Biochemist: What surface of the target does this nanobody cover?

Structural biologist: Mostly one face of a helix near the C-terminus of an HTH marR-type domain-containing protein from Bacilli. A small hydrophobic patch lies there among charged and polar side chains.

Biochemist: Here is the target sequence: MDLRKLSQLLYQIKIISQEGTALFEKKTGFSLTRYELLMFLSEHGECLQSQIQLEMKIDNAAISRHLKILEEKGYVIRKRNPENNREVFVLLSEKATKELAQCEKDHQNSNNSLCLSLSEKELIELTRLLDKLYQNTDE

And the starting nanobody: QWQLVESGGGLVQAGGSLRLSCTASGFTVSKNIMGWYRQTAGNEREWVAFIFRFGITFYADSVKGRFTISRDNAKNTVYLQMNSLKPEDTAVYYCAADRGEDDGISWGQGTPVTVSS

A model of the two together, with the target as the first chain:
Amino acid sequence: MDLRKLSQLLYQIKIISQEGTALFEKKTGFSLTRYELLMFLSEHGECLQSQIQLEMKIDNAAISRHLKILEEKGYVIRKRNPENNREVFVLLSEKATKELAQCEKDHQNSNNSLCLSLSEKELIELTRLLDKLYQNTDE
Amino acid sequence: QWQLVESGGGLVQAGGSLRLSCTASGFTVSKNIMGWYRQTAGNEREWVAFIFRFGITFYADSVKGRFTISRDNAKNTVYLQMNSLKPEDTAVYYCAADRGEDDGISWGQGTPVTVSS
């Protein structure tokens, strides 16, 4: 694959990601990154801020910025560990739990997701291809 | 050098629950596409659930809403939580790892599940 073809492919992925992110926020009211952060907390419970940063592969400044926004909106609670002043625990608020459940319910009543143009079989294959592409960048 | 070891199968009444476990050695579950398949006598293996590297999950229509695939990366283990079991769920369940080769699905030995009515 020559450099020009690689460049065109990566540019297509960039544009699709930008448009998909914008659509997600329009439909849900959450930025994609903050939604993924909230869902991580929902699935794992109370977590260290450093664990979230590591697992989501988000730089330290970005994760702090996202958590500050979520805390200001009442979606997360941050607690400093009284036994280790360097540790910050993060958990979902009751508000966030209720709004995430409502967001999922609203999605089930709509079909404006990314899969509108793809069958489930195509979605599985696309996900497989993206995982393969990601493995090549693990180095 | 790779191994997948399933456990948690058995006999259960319809409407009951089971949790299957699959522990991997020789490779990391979080760096592979992991899944569960099942097979009834005289039929081909059919996929049940997948979990991808980023944690995206897919389910066969026959199990959606009843089964949940998950993983514990610290234990290098994949789970299948099976709720609201039906007699039609009776099968041998196989843990699988898609290792990215043309015929690169690695299989466990299987764990039988029987759901009595």

How do they meet?

Structural biologist: Numbering sequentially rather than by an antibody scheme, the binder's Trp47, Phe50, Phe52, Ile56 and Phe58 cover the area around the target's Leu123, Ile124 and Thr127. Binder Lys64, Asp98 and Arg53 pair with target Glu120, Arg128 and Asp138, respectively. All structures and binding outcomes here are computed, with no experiment behind them. Each trial modifies the best design so far, the parent.

Biochemist: The first trial is Phe58→Ile + Asp98→Tyr, in CDR2 and CDR3. What happens?

Structural biologist: It is predicted to bind far more weakly, so the parent stays. Phe58 lies against the target's Leu123, Ile124 and Thr127, and Asp98 pairs with its Arg128. The variant has no reliable pose. Losing the broad ring, the charge or both could be responsible.

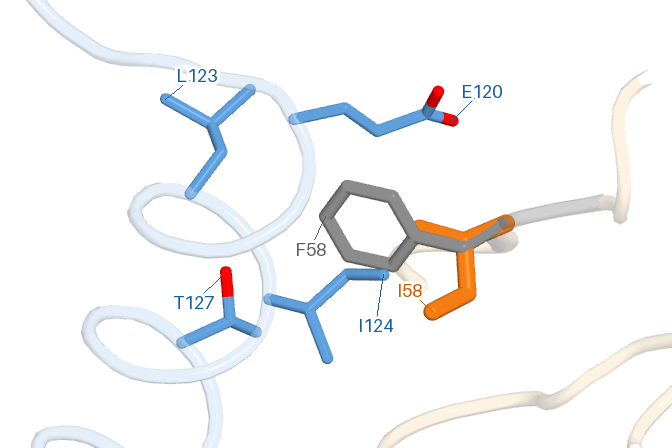
Phe58→Ile laid onto the parent's pose, with the old side chain gray, the new one orange, and target Glu120, Leu123, Ile124 and Thr127 blue. These views use one predicted model apiece and draw its polar contacts as dashes; some don't hold up in repeat predictions, and the text doesn't count them.

Biochemist: How about Arg53→Leu + Ile56→Asn, both in CDR2?

Structural biologist: This pair is superior by the score and becomes the parent. Leucine gives up arginine's salt bridge to target Asp138 and its contact with Tyr134, keeps those with Asp131 and Gln135, and adds a backbone hydrogen bond to target Lys57. Asn56 touches target Thr127, as isoleucine does. Elsewhere, binder Phe54, Asn73 and Glu101 gain contacts with target Lys57, Glu55 and Lys132, respectively. The wider footprint may explain the gain, but neither change can be credited alone.

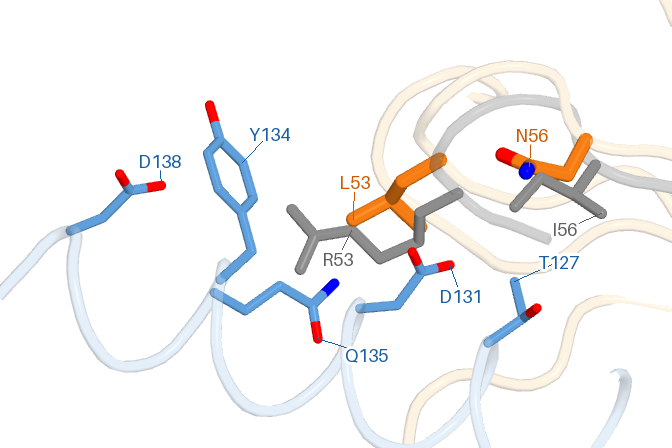
Arg53→Leu + Ile56→Asn beside target Thr127, Asp131, Tyr134, Gln135 and Asp138.

Biochemist: What comes of Leu53→Arg + Glu101→Trp?

Structural biologist: Predicted binding is much worse, and both are dropped. In the parent, the backbone of Leu53 bonds to target Lys57 and Asp131, while Glu101 in CDR3 pairs with target Lys132. Bulky, neutral tryptophan cannot make that salt bridge, but the variant cannot be placed with confidence, so the cause is uncertain.

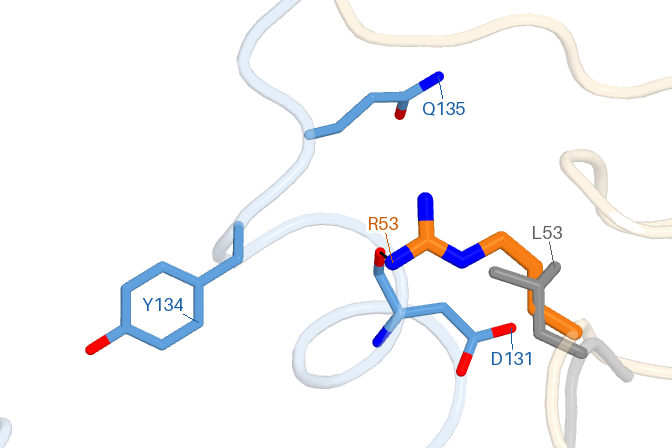
Leu53→Arg with target Asp131, Tyr134 and Gln135.

Biochemist: And Tyr59→Phe, in CDR2?

Structural biologist: It is about level by the score, and the parent keeps tyrosine. Either ring only grazes the target's Glu120, so the hydroxyl probably contributes little to the interface.

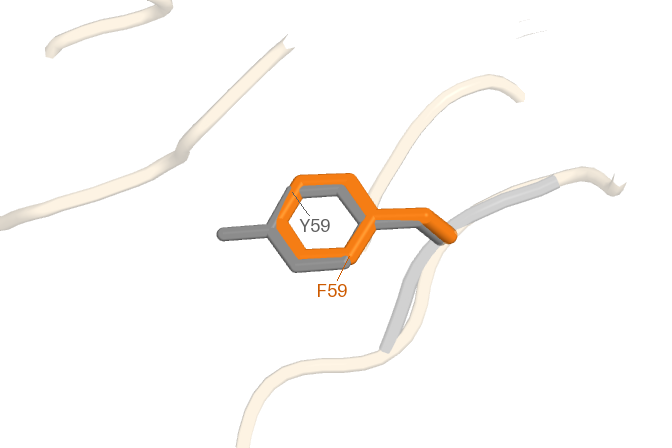
Tyr59→Phe, with no target residue near enough to be drawn.

Biochemist: How does Phe52→Tyr + Phe58→Tyr fare?

Structural biologist: It is computed to be strongly unfavorable and is not kept. Both rings belong to CDR2: Phe52 rests on the target's Thr127, Arg128 and Asp131, and Phe58 covers the hydrophobic patch. No dependable pose emerges. An added hydroxyl might crowd the helix or be buried without a partner, at either position.

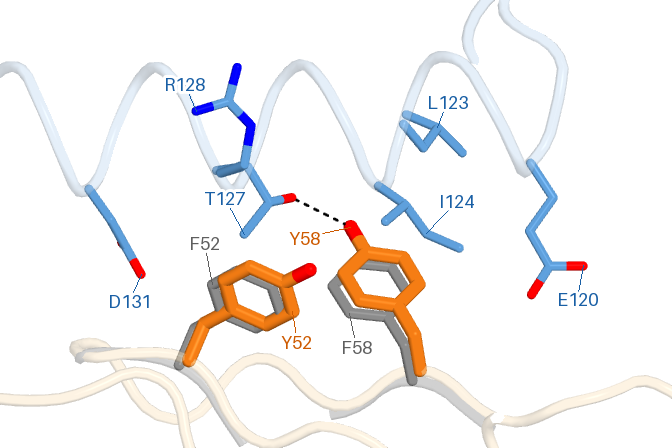
Phe52→Tyr + Phe58→Tyr with target Glu120, Leu123, Ile124, Thr127, Arg128 and Asp131.

Biochemist: What about Phe54→Leu + Glu101→Lys?

Structural biologist: That variant is predicted to bind more weakly, so the parent stands. Phe54, in CDR2, spans the target's Lys57 and Tyr134, whereas leucine reaches only Tyr134. Lys101 replaces the salt bridge to target Lys132 with a glancing contact between like charges. Binder Asn56 and Asn73 also lose their contacts with target Thr127 and Glu55, so several losses may add up.

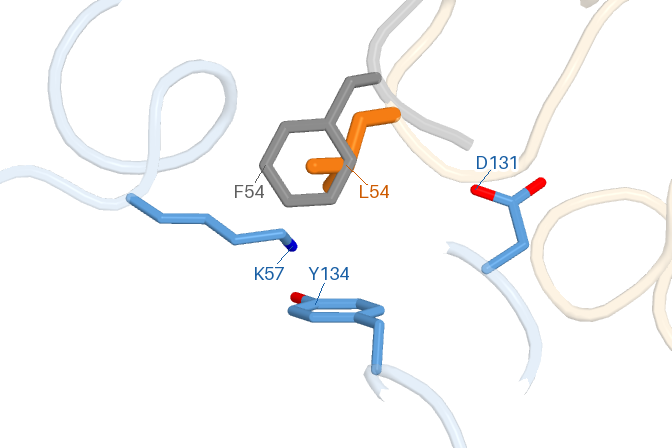
Phe54→Leu near target Lys57, Asp131 and Tyr134.

Biochemist: And Leu53→Arg + Glu101→Lys?

Structural biologist: It is inferior by the score and is set aside. Arg53 regains the salt bridge to target Asp138 but lacks the backbone bond to target Lys57, and Lys101 makes no lasting contact. The recovered charge pair apparently does not make up for what the two changes remove.

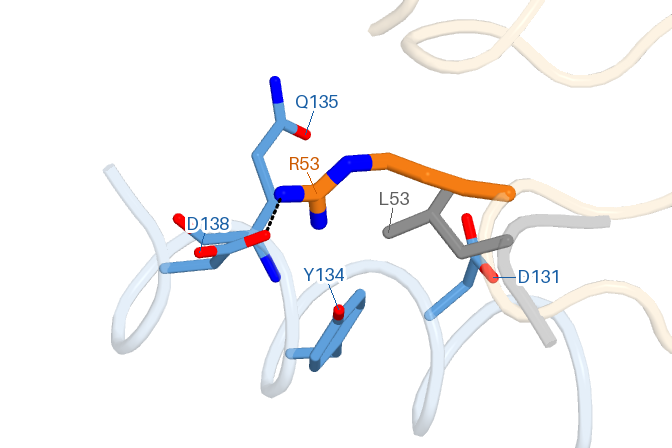
Leu53→Arg alongside target Asp131, Tyr134, Gln135 and Asp138.

Biochemist: What does Phe50→Leu + Phe54→Tyr do in CDR2?

Structural biologist: The variant is predicted to bind far worse, and neither change carries forward. Phe50 leans on the target's Ile124, a contact the shorter leucine fails to hold. Tyr54 keeps target Tyr134 but loses Lys57. Packing thins in two places, and this trial cannot separate their effects.

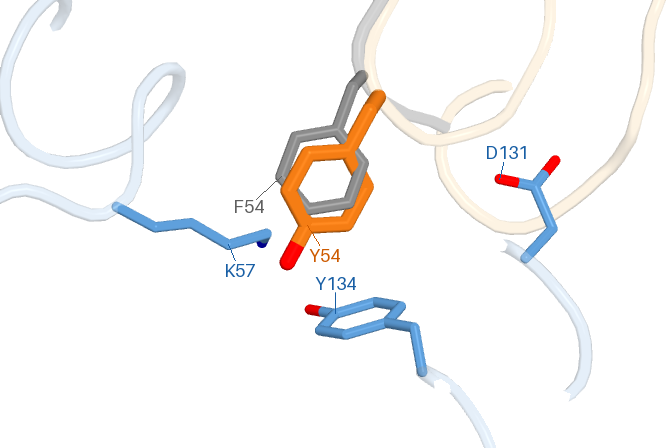
Phe54→Tyr with target Lys57, Asp131 and Tyr134.

Biochemist: How about Asp98→Glu, in CDR3?

Structural biologist: It is predicted to bind more tightly and becomes the parent. Although Asp98 pairs with target Arg128 in the starting design, it has no steady contact in the design this trial modifies. Glutamate both packs against Arg128 and forms the salt bridge, probably because its extra methylene brings the charge within reach. The gain comes even though binder Glu101 loses its pairing with target Lys132.

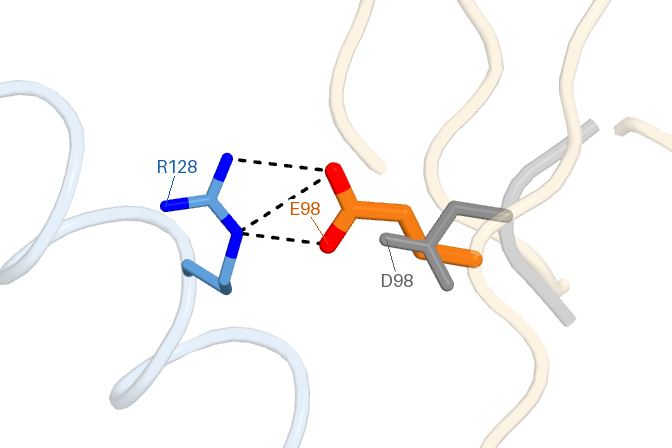
Asp98→Glu beside target Arg128.

Biochemist: What is the result of Phe52→Glu?

Structural biologist: The change is computed to be highly unfavorable, so phenylalanine stays. Its ring lies across the target's Thr127, Arg128 and Asp131, and the variant has no trustworthy pose. Glutamate presumably removes that flat packing surface while bringing a negative charge near Asp131.

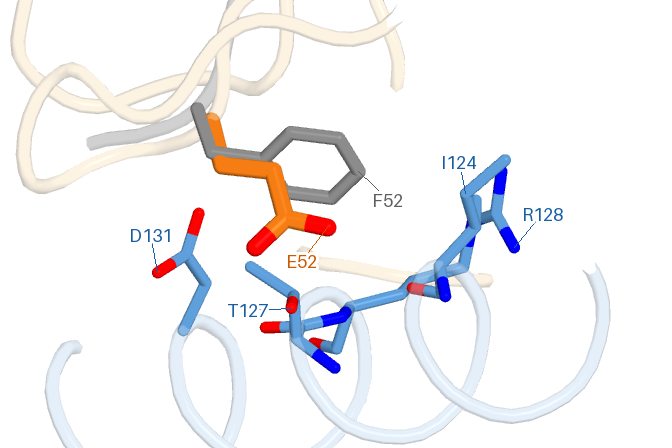
Phe52→Glu laid onto the parent's pose, with target Ile124, Thr127, Arg128 and Asp131.

Biochemist: And Asn56→Ile + Gly100→Leu?

Structural biologist: Together they are computed to be favorable, giving a new parent. Binder position 56 touches target Thr127 either way. In CDR3, Gly100 has no stable contact, while leucine settles against target Asp131 and Gln135, and binder Leu53 lets go of Gln135. Even polar side chains offer carbon atoms to pack against, so the added coverage plausibly helps, though the restored isoleucine may contribute too.

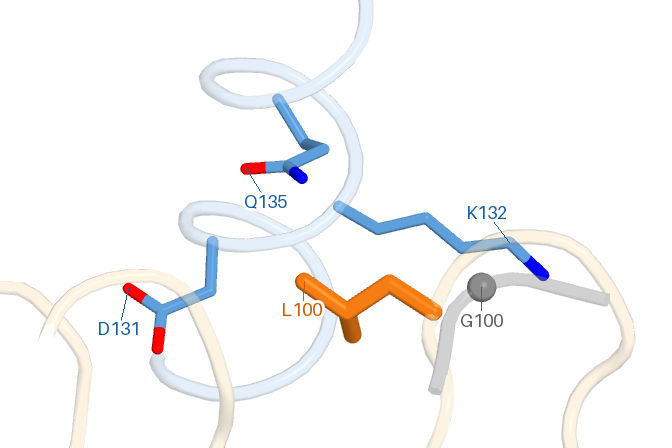
Gly100→Leu with target Asp131, Lys132 and Gln135.

Biochemist: How does Phe52→Arg + Leu100→Asn compare?

Structural biologist: By the score it is far inferior, and the parent is retained. Both original side chains press on target Asp131, with Phe52 also covering Thr127 and Arg128, and Leu100 reaching Gln135. The variant's placement is too uncertain to read contacts from. Arginine might be repelled by target Arg128, and both changes give up hydrophobic surface.

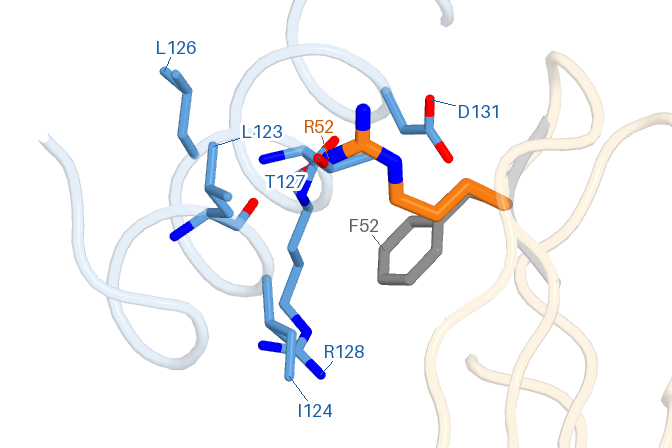
Phe52→Arg laid onto the parent's pose, with target Leu123, Ile124, Leu126, Thr127, Arg128 and Asp131.

Biochemist: What about Leu100→Thr?

Structural biologist: Predicted binding is about the same, and leucine stays. Threonine keeps the contact with target Gln135 and loses Asp131, while binder Leu53 returns to Gln135. That may compensate, and it suggests that position 100 does not strictly need a large hydrophobic residue.

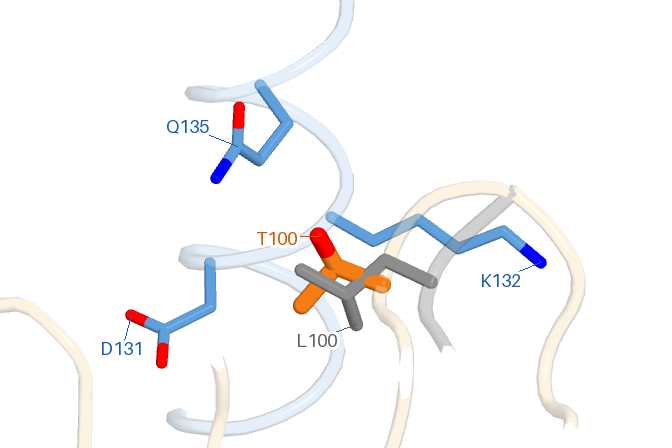
Leu100→Thr near target Asp131, Lys132 and Gln135.

Biochemist: What does Phe54→Leu do on its own?

Structural biologist: It is predicted to bind worse and is not adopted. Again leucine holds the target's Tyr134 but misses Lys57. With the change isolated, the likely reading is that the larger ring is needed to span the helix and the neighboring target loop.

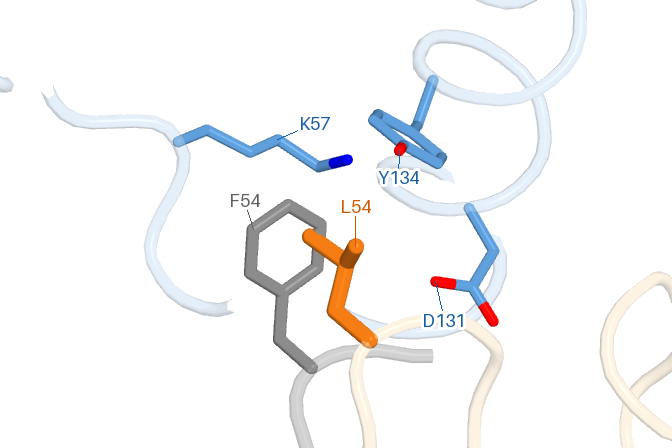
Phe54→Leu beside target Lys57, Asp131 and Tyr134.

Biochemist: And Phe54→Pro?

Structural biologist: Much weaker binding is predicted, so the parent stands. Proline loses both target Lys57 and Tyr134 and merely brushes Asp131, while binder Ile56 comes away from target Thr127. Besides its short reach, proline restricts the backbone and may distort CDR2.

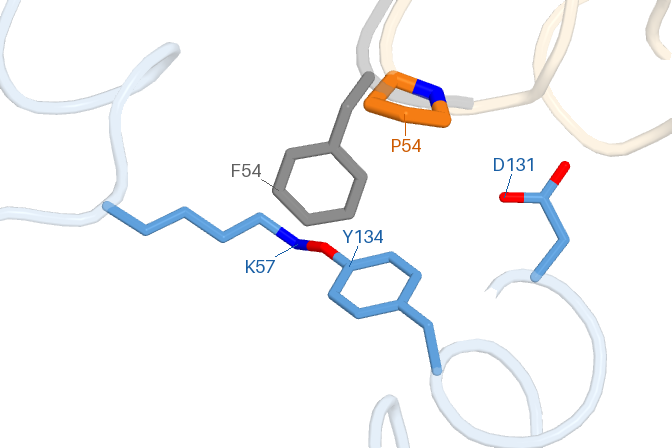
Phe54→Pro with target Lys57, Asp131 and Tyr134.

Biochemist: Which design is best overall?

Structural biologist: The one carrying Arg53→Leu + Asp98→Glu + Gly100→Leu, with position 56 back at its starting isoleucine. It is predicted to bind far better than the start, and its modelled interface is moderately confident.

Its sequence is: QWQLVESGGGLVQAGGSLRLSCTASGFTVSKNIMGWYRQTAGNEREWVAFIFLFGITFYADSVKGRFTISRDNAKNTVYLQMNSLKPEDTAVYYCAAERLEDDGISWGQGTPVTVSS

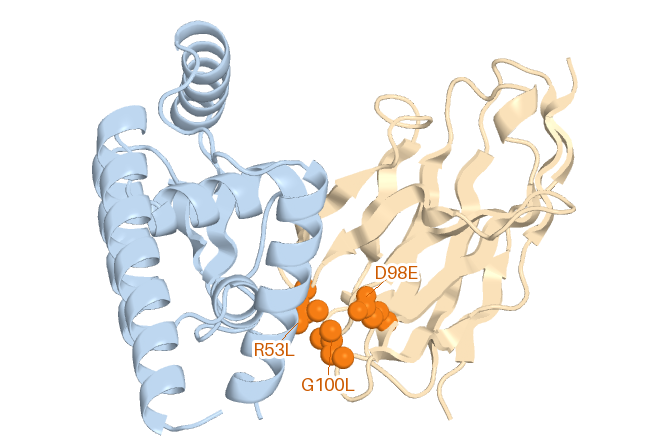
The whole final complex, with the target pale blue, the binder pale orange, and the side chains from Arg53→Leu + Asp98→Glu + Gly100→Leu as orange spheres.

Biochemist: So what does this target want from a binder?

Structural biologist: The predictions favor an aromatic face along the helix: binder Trp47, Phe50 and Phe58 around target Ile124, Phe52 across target Thr127, Arg128 and Asp131, and Phe54 between target Lys57 and Tyr134. They also favor glutamate at binder position 98, long enough to reach target Arg128. Binder Lys64 and Asp103 add salt bridges to target Glu120 and Lys132, though neither is varied here. Leucines at binder positions 53 and 100 suit the surface around target Asp131, but each arrives with a second change, and threonine does about as well at 100.

The predictions argue against charge at binder position 52 and against leucine or proline at 54. Paired changes that swap the interface phenylalanines for tyrosine or smaller side chains, or put lysine or tryptophan at 101, also fare poorly, although the individual costs there remain unresolved.